# Antibody Fv substitutions against a Sphingomonas VOC family protein

The target is a VOC family protein from Sphingomonas, possibly a single domain of it.

Target sequence: MPVLSGSTVIAFLYTTDVERCIRWYGDVLALEARSRDEYGAELVVSGAPGAMVRVTALPSFTPSEHPVVGWDVPDMAAVGRALGDKGVRFTIYDGMGQDEHGICTSPDGKSRLAWFSDPDGNVLMLTETVR

Starting Fv, with each chain numbered sequentially: VH: EVQLVQSGPELKKPGASVKVSCKASGYTRGLFNINWVRQAPGQGLEWMGWIMVSLGMITYADDFKGRFVFSLDTSVSTAYLQISSLKAEDTAVYYCERVTKNSNWGQGTLVTVSS VL: DIQVTQSPSSLSASVGDRVTITCITSTDGPISLNWYQQKPGKVPKLLISGASDLQPGVPSRFSGSGSGTDFTLTISSLQPEDVATYYCLQIFNMMRTFGQGTKVEIK

Computed backbone of the complex, before any changes:
């Protein structure tokens, strides 16, 4: 048996304001709060059980400059438009070669990439396989 | 105003290694992302690759995969280029450039590889 | 596989002449192209980003144009201080490729 057979993935995020965090992920990314305890909440993609995002409260923290969680999406442009309708734009990194929407193609040409942030400054990443 | 200050010239024998530093002086916020560019004597500019810390990405141009290693120490705002197994054709000026549309270049570091 | 062909490789012109330098890239599609000036013994200096965006402090006699695979740097009236080697830089798929350079001299 593989060591993690039957297991699911948990990504860990931190926030200084759990209620704001739950609201933002629910409103922007349609993640549902499945459970809550004294330390935070578990967020899941609606209708897609399995992997989850665990949000934990801290009185303060400095978010990583690196992506901490991401999603492989079937249509980057459509997701970008949906985020834009909710006031969220992909981050532009000067000189990277992103298009006007903040989408770029990986060096091997096989993936589209985009980044954005939550209100705590956690960096989120999207990928899409180029067909 | 950010300035990039590189380490001094290096004279090395073939087979040795060298580590060039590129320190950002002045206050910097946000992305600390660095291009490395080579210019052999009398030749044009060659992009070697970049290190983009905020995305956890290091990209090398094809001709620079292998003996060339980029690294970064954010605690001292310094990027490094390490070249192992030096060859005579590695003789060049090596520049660091900050990845912004306002382009800031280091002064260059001459690495001379001679028997 | 990315190729950037810059022409001419050198040119000599009189003060006041219009000078045109061309870059042709091997890829089409969404790319960004920068122009750099390197005076003898100096570090390179960015003149134009995004094919046409003139950098602060760069004289207005410099302009850039083009899209797709064909890009042009123009010096409308060459000045003695413009003696330099000029490079284009293509950005594509997070990769960057310099042209081979164009050396500009005053006759």
């Amino acid at each position: 048996m593989p060591v993690l057979s039957g297991s699911t993935v948990i990504a860990f995020l931190y926030t200084t304001d759990v209620e704001r965090c739950i609201r933002w992920y629910g409103d922007v990314l349609a993640l549902e709060a499945r459970s809550r305890d004294e330390y935070g909440a578990e967020l899941v993609v609606s209708g897609a059980p399995g992997a989850m995002v665990r949000v934990t409260a801290l009185p303060s923290f400095t978010p990583s400059e690196h992506p901490v969680v991401g999603w492989d999406v079937p249509d980057m442009a459509a997701v970008g438009r949906a985020l834009g309708d909710k006031g969220v734009r992909f981050t532009i990194y000067d000189g990277m070669g992103q298009d006007e929407h903040g989408i770029c193609t990986s060096p091997d040409g096989k993936s589209r990439l985009a980044w954005f942030s939550d209100p705590d400054g956690n960096v989120l990443m999207l990928t899409e396989t180029v067909r | 105003e950010v300035q990039l200050v590189q380490s001094g010239p290096e004279l090395k024998k073939p087979g040795a290694s060298v580590k060039v530093s590129c320190k950002a002086s002045g206050y910097t916020r946000g992305l600390f992302n660095i291009n490395w560019v080579r210019q052999a004597p009398g030749q044009g500019l060659e992009w070697m690759g970049w290190i983009m810390v905020s995305l956890g990405m290091i990209t090398y141009a094809d001709d620079f995969k292998g003996r060339f290693v980029f690294s970064l120490d954010t605690s001292v705002s310094t990027a490094y280029l390490q070249i192992s197994s030096l060859k005579a054709e590695d003789t060049a000026v090596y520049y660091c450039e900050r990845v912004t549309k306002n382009s800031n270049w280091g002064q260059g570091t001459l690495v001379t590889v001679s028997s | 596989d990315i190729q950037v062909t810059q022409s001419p490789s050198s040119l000599s012109a009189s003060v006041g002449d219009r000078v045109t330098i061309t870059c042709i890239t091997s890829t089409d599609g969404p790319i960004s192209l920068n122009w750099y000036q390197q005076k003898p013994g100096k570090v390179p200096k960015l003149l134009i980003s995004g094919a046409s965006d003139l950098q602060p402090g760069v004289p207005s006699r410099f302009s850039g144009s083009g899209s797709g695979t064909d890009f042009t740097l123009t010096i409308s009236s060459l000045q003695p201080e413009d003696v330099a080697t000029y490079y284009c830089l293509q950005i594509f798929n997070m990769m960057r490729t310099f042209g081979q350079g164009t050396k500009v001299e005053i006759k």

All structures and effects described here come from computation, and none from experiment.

## CDR-H2 and its neighbouring loops

The first variant, heavy-chain M52L/V53I/G56R, scores below the starting design. Originally, M52 rests against target M96, while V53 and G56 hydrogen-bond through their backbones to target H66. The variant has no reliable pose, so its contacts are unknown. Arginine may crowd a turn that suits glycine, but any of the three substitutions could be responsible.

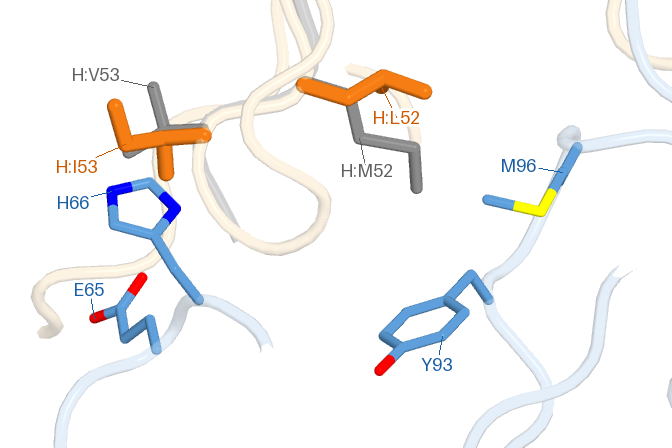
Heavy-chain V53I and M52L, overlaid on the earlier pose near target E65, H66, Y93 and M96, with old side chains gray, new ones orange and target residues blue. Here and below, any dashes link polar atoms that lie close in one sampled model; the description keeps to bonds found in a majority of the models.

With heavy-chain L31K/M52F, predicted affinity increases. Position 31 makes no lasting contact as either residue. F52 keeps the contact with target M96 and adds Y93, while heavy-chain L55 now also reaches target P67. An aromatic ring plausibly covers the tyrosine and methionine better, although M52F is not tested alone. This variant becomes the current lead.

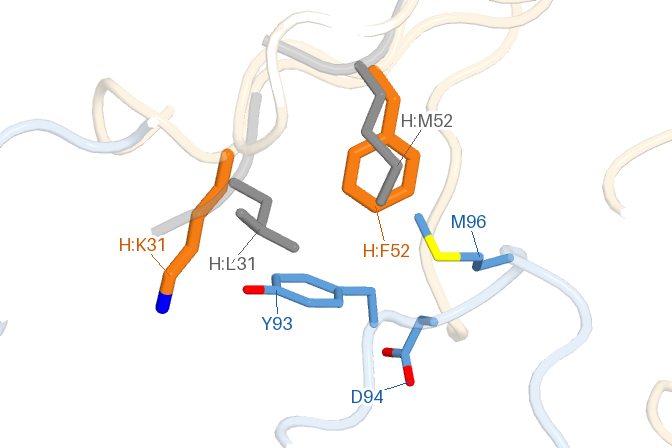
Heavy-chain M52F and L31K, shown with target Y93, D94 and M96.

Heavy-chain L55T with light-chain N93Y/M95L is predicted to be very harmful. In the current lead, L55 sits against a hydrophobic patch of target P67, Y93, M96 and W115, while light-chain N93 and M95 touch target T105 and P107, respectively. The variant cannot be placed with confidence. Threonine's hydroxyl may suit that patch poorly, or the bulky tyrosine may not fit beside T105.

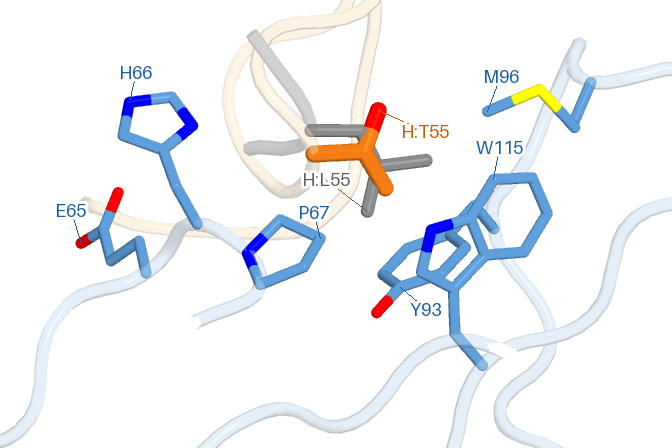
Heavy-chain L55T beside target E65, H66, P67, Y93, M96 and W115.

Heavy-chain S54V with light-chain M95L leaves predicted affinity about the same. V54 retains serine's backbone hydrogen bond to target H66 and adds contact with Y93, and L95 meets target P107 as methionine does. Leucine seems tolerated here, which makes it a less likely cause of the previous drop. Neither substitution is kept.

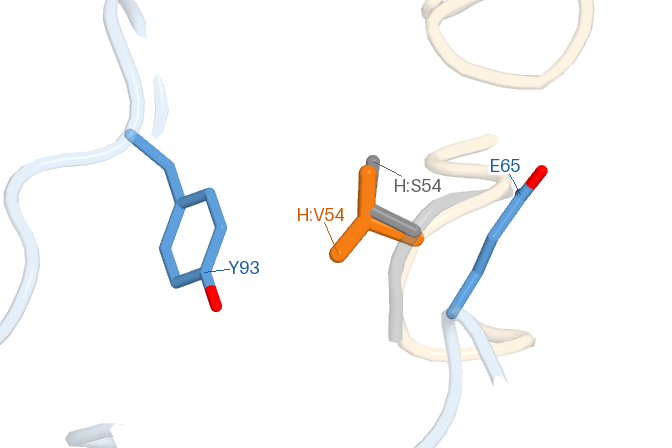
Heavy-chain S54V with target E65 and Y93.

The predicted effect of heavy-chain F52G/L55F is strongly negative. Both original residues cover target Y93 and M96, and the variant yields no dependable pose. Glycine removes one hydrophobic side chain, while phenylalanine may be too large for the other's space near target W115. Moving the ring along the loop apparently does not preserve the fit.

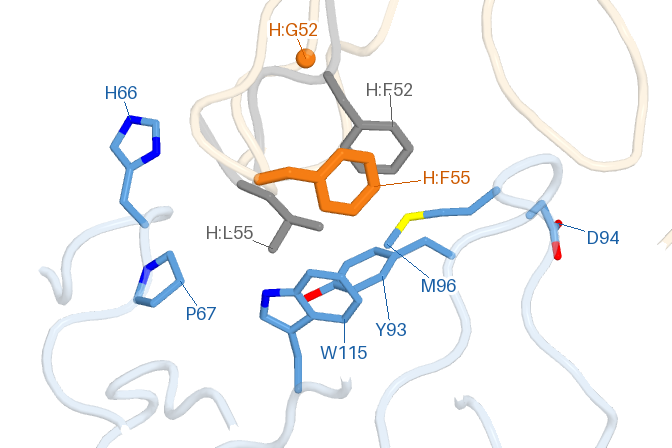
Heavy-chain L55F and F52G among target H66, P67, Y93, D94, M96 and W115.

Heavy-chain S54V/V99I is predicted to be harmless but no help. This time V54 gains target Y93 while losing the backbone bond to H66. I99 lies against target G95 just as valine does, and light-chain M94 picks up target T105. These small gains and losses may cancel, and the current lead stays.

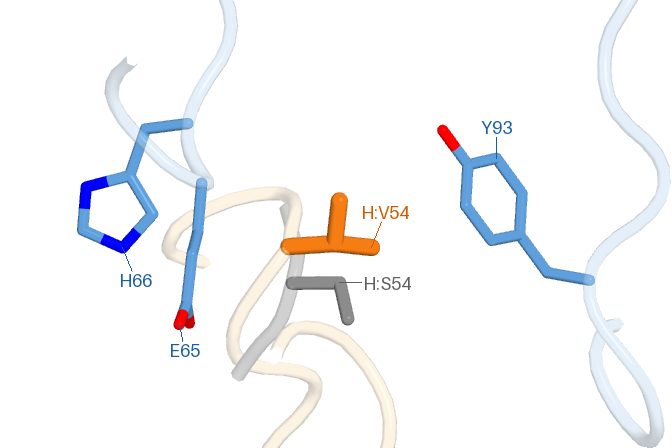
Heavy-chain S54V near target E65, H66 and Y93.

## The light-chain loops and the heavy-chain rim

Combining heavy-chain L55V with light-chain S32Q/R96S gives a variant that scores above the current lead. V55 gives up target P67 but holds Y93, M96 and W115. Light-chain Q32 reaches the backbone of target Q98 with a hydrogen bond, where serine has no steady partner. Light-chain S96, however, loses arginine's bond to the target G95 backbone.

Elsewhere, heavy-chain S54 gains target Y93, heavy-chain M57 gains L113, and light-chain I91 gains G95. Smaller side chains at heavy-chain 55 and light-chain 96 may let the loops settle closer, but the individual effects cannot be separated. All three substitutions carry forward.

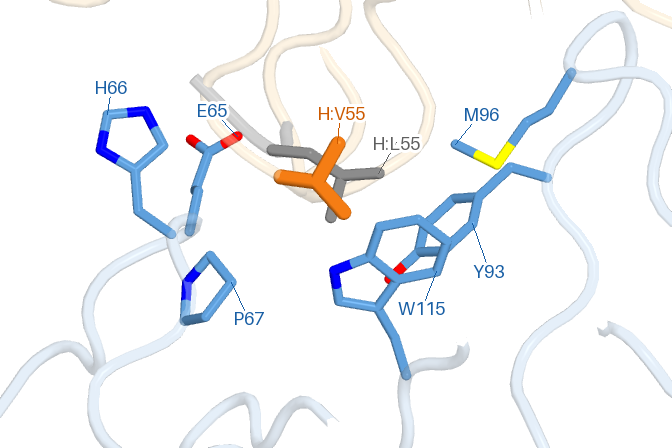
Heavy-chain L55V with target E65, H66, P67, Y93, M96 and W115.

Predicted affinity decreases with heavy-chain G30N/S54G plus light-chain Q32G. Position 30 only grazes target E65 before and after. G54 trades serine's contact with target Y93 for faint ones, and light-chain G32 loses the bond to target Q98. Light-chain N93 also loses its hydrogen bonds to the backbone of target G97 and T105, as does light-chain M94 with target M96. The glycines probably remove useful contacts and loosen the loops.

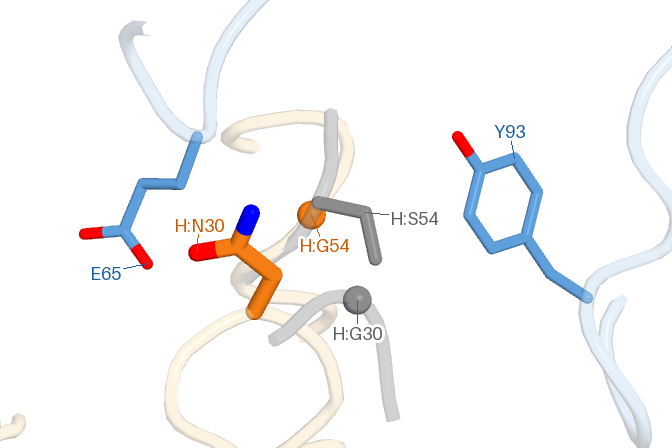
Heavy-chain S54G and G30N near target E65 and Y93.

Heavy-chain V53S with light-chain N93R scores level with the current lead and is not adopted. S53 loses valine's backbone bond to target H66. R93 lies along target T105 and G109, without asparagine's bonds to G97 and T105, and light-chain M94 loses its bond to target M96. New contacts from light-chain Q32 to target G97 and from M94 to T105 may compensate, so losing those hydrogen bonds is not always costly.

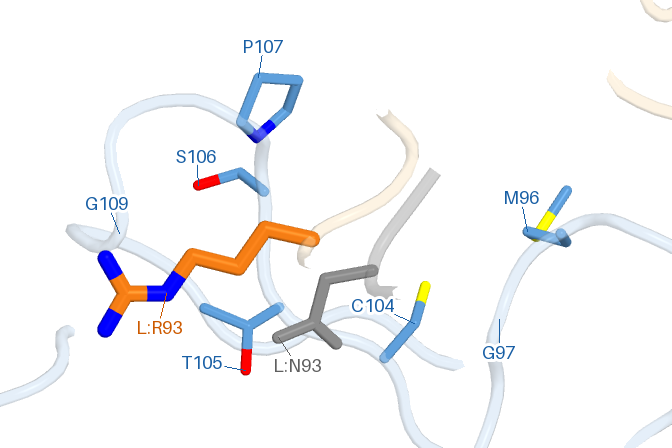
Light-chain N93R with target M96, G97, C104, T105, S106, P107 and G109.

For heavy-chain G30T/T59S, the predicted effect is neutral. With either residue, position 30 only brushes target E65 and position 59 only brushes P107. These modest changes at the rim seem to offer little, and neither is retained.

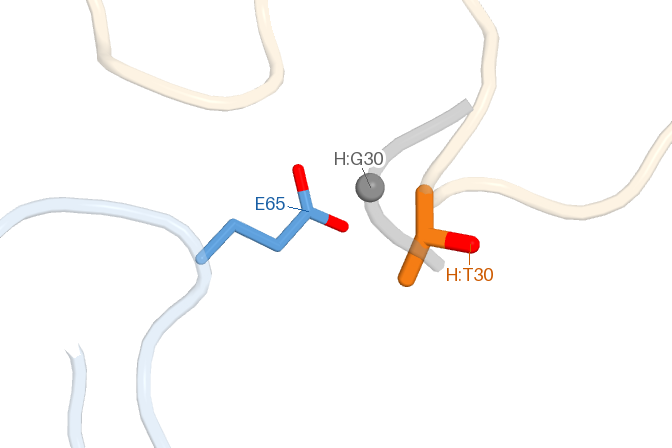
Heavy-chain G30T next to target E65.

Heavy-chain R29S with light-chain I91L is predicted to be harmful. R29 hydrogen-bonds to the backbone of target P63 and S64 and lies against P63 and E65, whereas serine hardly reaches E65. Light-chain L91 extends its contact from target G95 to M96 and G97, yet the bonds from light-chain N93 and M94 to the target backbone disappear. Losing arginine's reach may matter, and leucine's different branching may displace its neighbours.

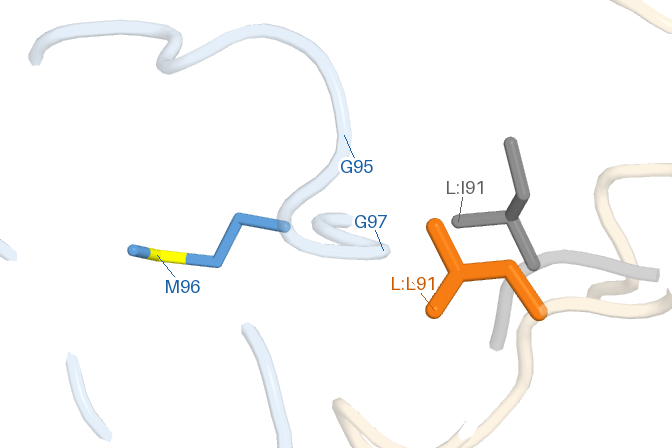
Light-chain I91L against target G95, M96 and G97.

Heavy-chain F32Y with light-chain S96H has a positive predicted effect. Neither aromatic residue at heavy-chain 32 contacts the target steadily. H96 restores the hydrogen bond to the target G95 backbone that the original arginine makes. A compact donor may supply this bond without needing as much room as arginine, though an indirect contribution from Y32 remains possible. This variant is the new current lead.

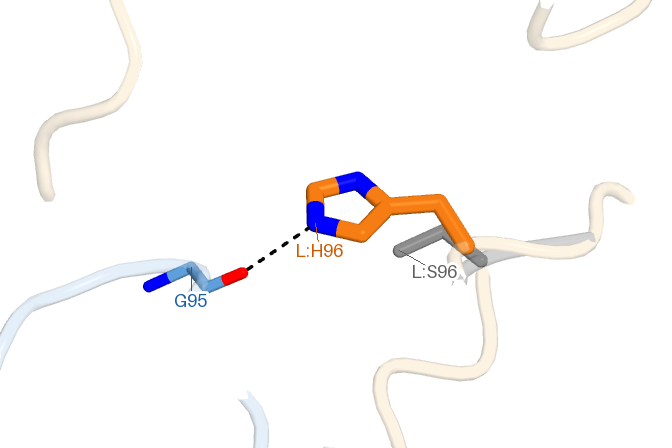
Light-chain S96H beside target G95.

## The CDR-H2 tip near target E65

Heavy-chain S54V with light-chain N93R scores below the current lead. In this background, S54 hydrogen-bonds to target E65. Valine keeps the Y93 contact and makes a backbone bond to H66, but has no hydroxyl to offer E65. R93 again exchanges asparagine's hydrogen bonds for contact with target T105 and G109.

The surrounding heavy-chain contacts shift too. Y27 and R29 gain interactions around target S64 and E65, while G30 loses E65, V55 loses Y93 and V99 loses G95. Both substitutions appear in earlier neutral variants, so their cost may depend on being combined, or on the bond that S54 now makes.

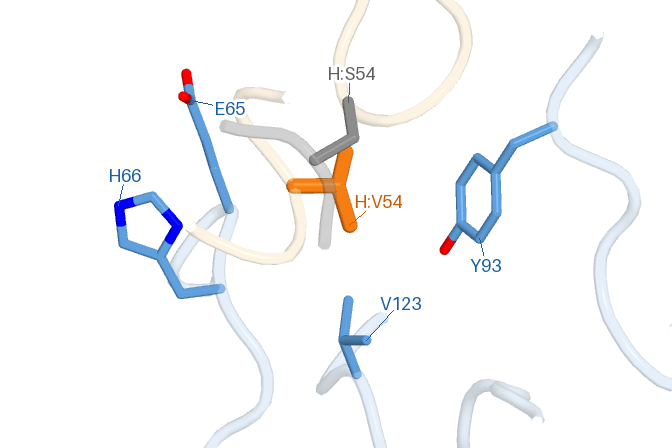
Heavy-chain S54V with target E65, H66, Y93 and V123.

With heavy-chain V53S/S54V/V55I, predicted affinity decreases. S53 forms a backbone bond to target H66, which valine now scarcely touches, and I55 adds target P67 to the contacts V55 already has. However, V54 again lacks the bond to target E65, and heavy-chain K101 no longer rests on target D94. The added contacts apparently do not make up for these losses, and the current lead is unchanged.

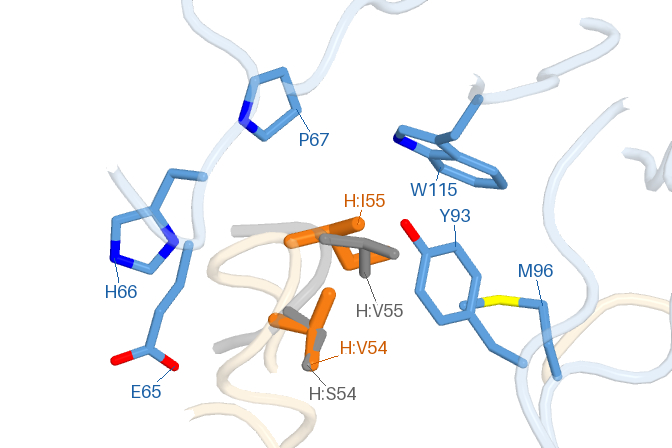
Heavy-chain V55I and S54V among target E65, H66, P67, Y93, M96 and W115.

## The whole interface

The best design carries heavy-chain L31K/F32Y/M52F/L55V and light-chain S32Q/R96H. It scores far above the start, and its interface is predicted with moderate confidence.

Final sequence: VH: EVQLVQSGPELKKPGASVKVSCKASGYTRGKYNINWVRQAPGQGLEWMGWIFVSVGMITYADDFKGRFVFSLDTSVSTAYLQISSLKAEDTAVYYCERVTKNSNWGQGTLVTVSS VL: DIQVTQSPSSLSASVGDRVTITCITSTDGPIQLNWYQQKPGKVPKLLISGASDLQPGVPSRFSGSGSGTDFTLTISSLQPEDVATYYCLQIFNMMHTFGQGTKVEIK

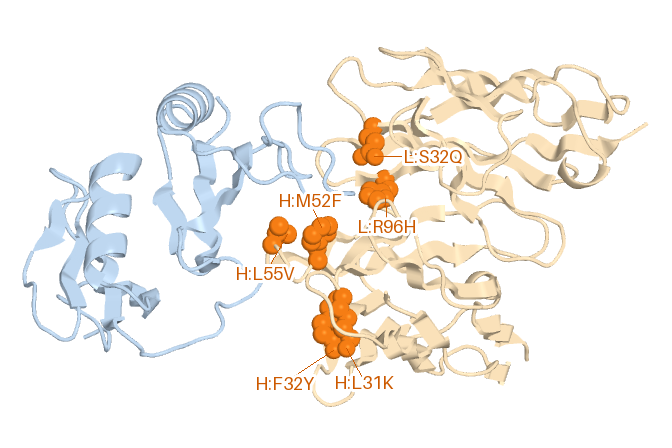
The final complex, with the target pale blue, the binder pale orange and side chains that differ from the start as orange spheres.

The predictions favor hydrophobic cover over target Y93, M96, L113 and W115. Heavy-chain W50, F52, V55 and M57 provide it, with an aromatic ring at 52 and a compact aliphatic residue at 55. Light-chain M94 covers target M96, C104, P107 and L113, while light-chain 95 appears to accept methionine or leucine against P107.

Around that core, the predictions favor well-placed hydrogen bonds, mostly to the target backbone. Light-chain H96 bonds to G95, M94 to M96, and N93 to G97 and T105. On the heavy chain, the long R29 reaches P63, the K101 backbone meets D94, and the G30 backbone and small, polar S54 engage E65. Light-chain Q32 is also worth keeping, although its bond to Q98 is not evident in the final model.

Since every variant combines substitutions, the cautions are inferences. The predictions argue against glycine at heavy-chain 52 or 54, threonine or phenylalanine at 55, arginine at 56, shortening R29, and replacing S54 with valine once it bonds to E65. On the light chain, be wary of glycine at 32, leucine at 91 and tyrosine at 93. Extra contacts do not reliably raise predicted affinity when they come at the expense of the surrounding hydrogen bonds.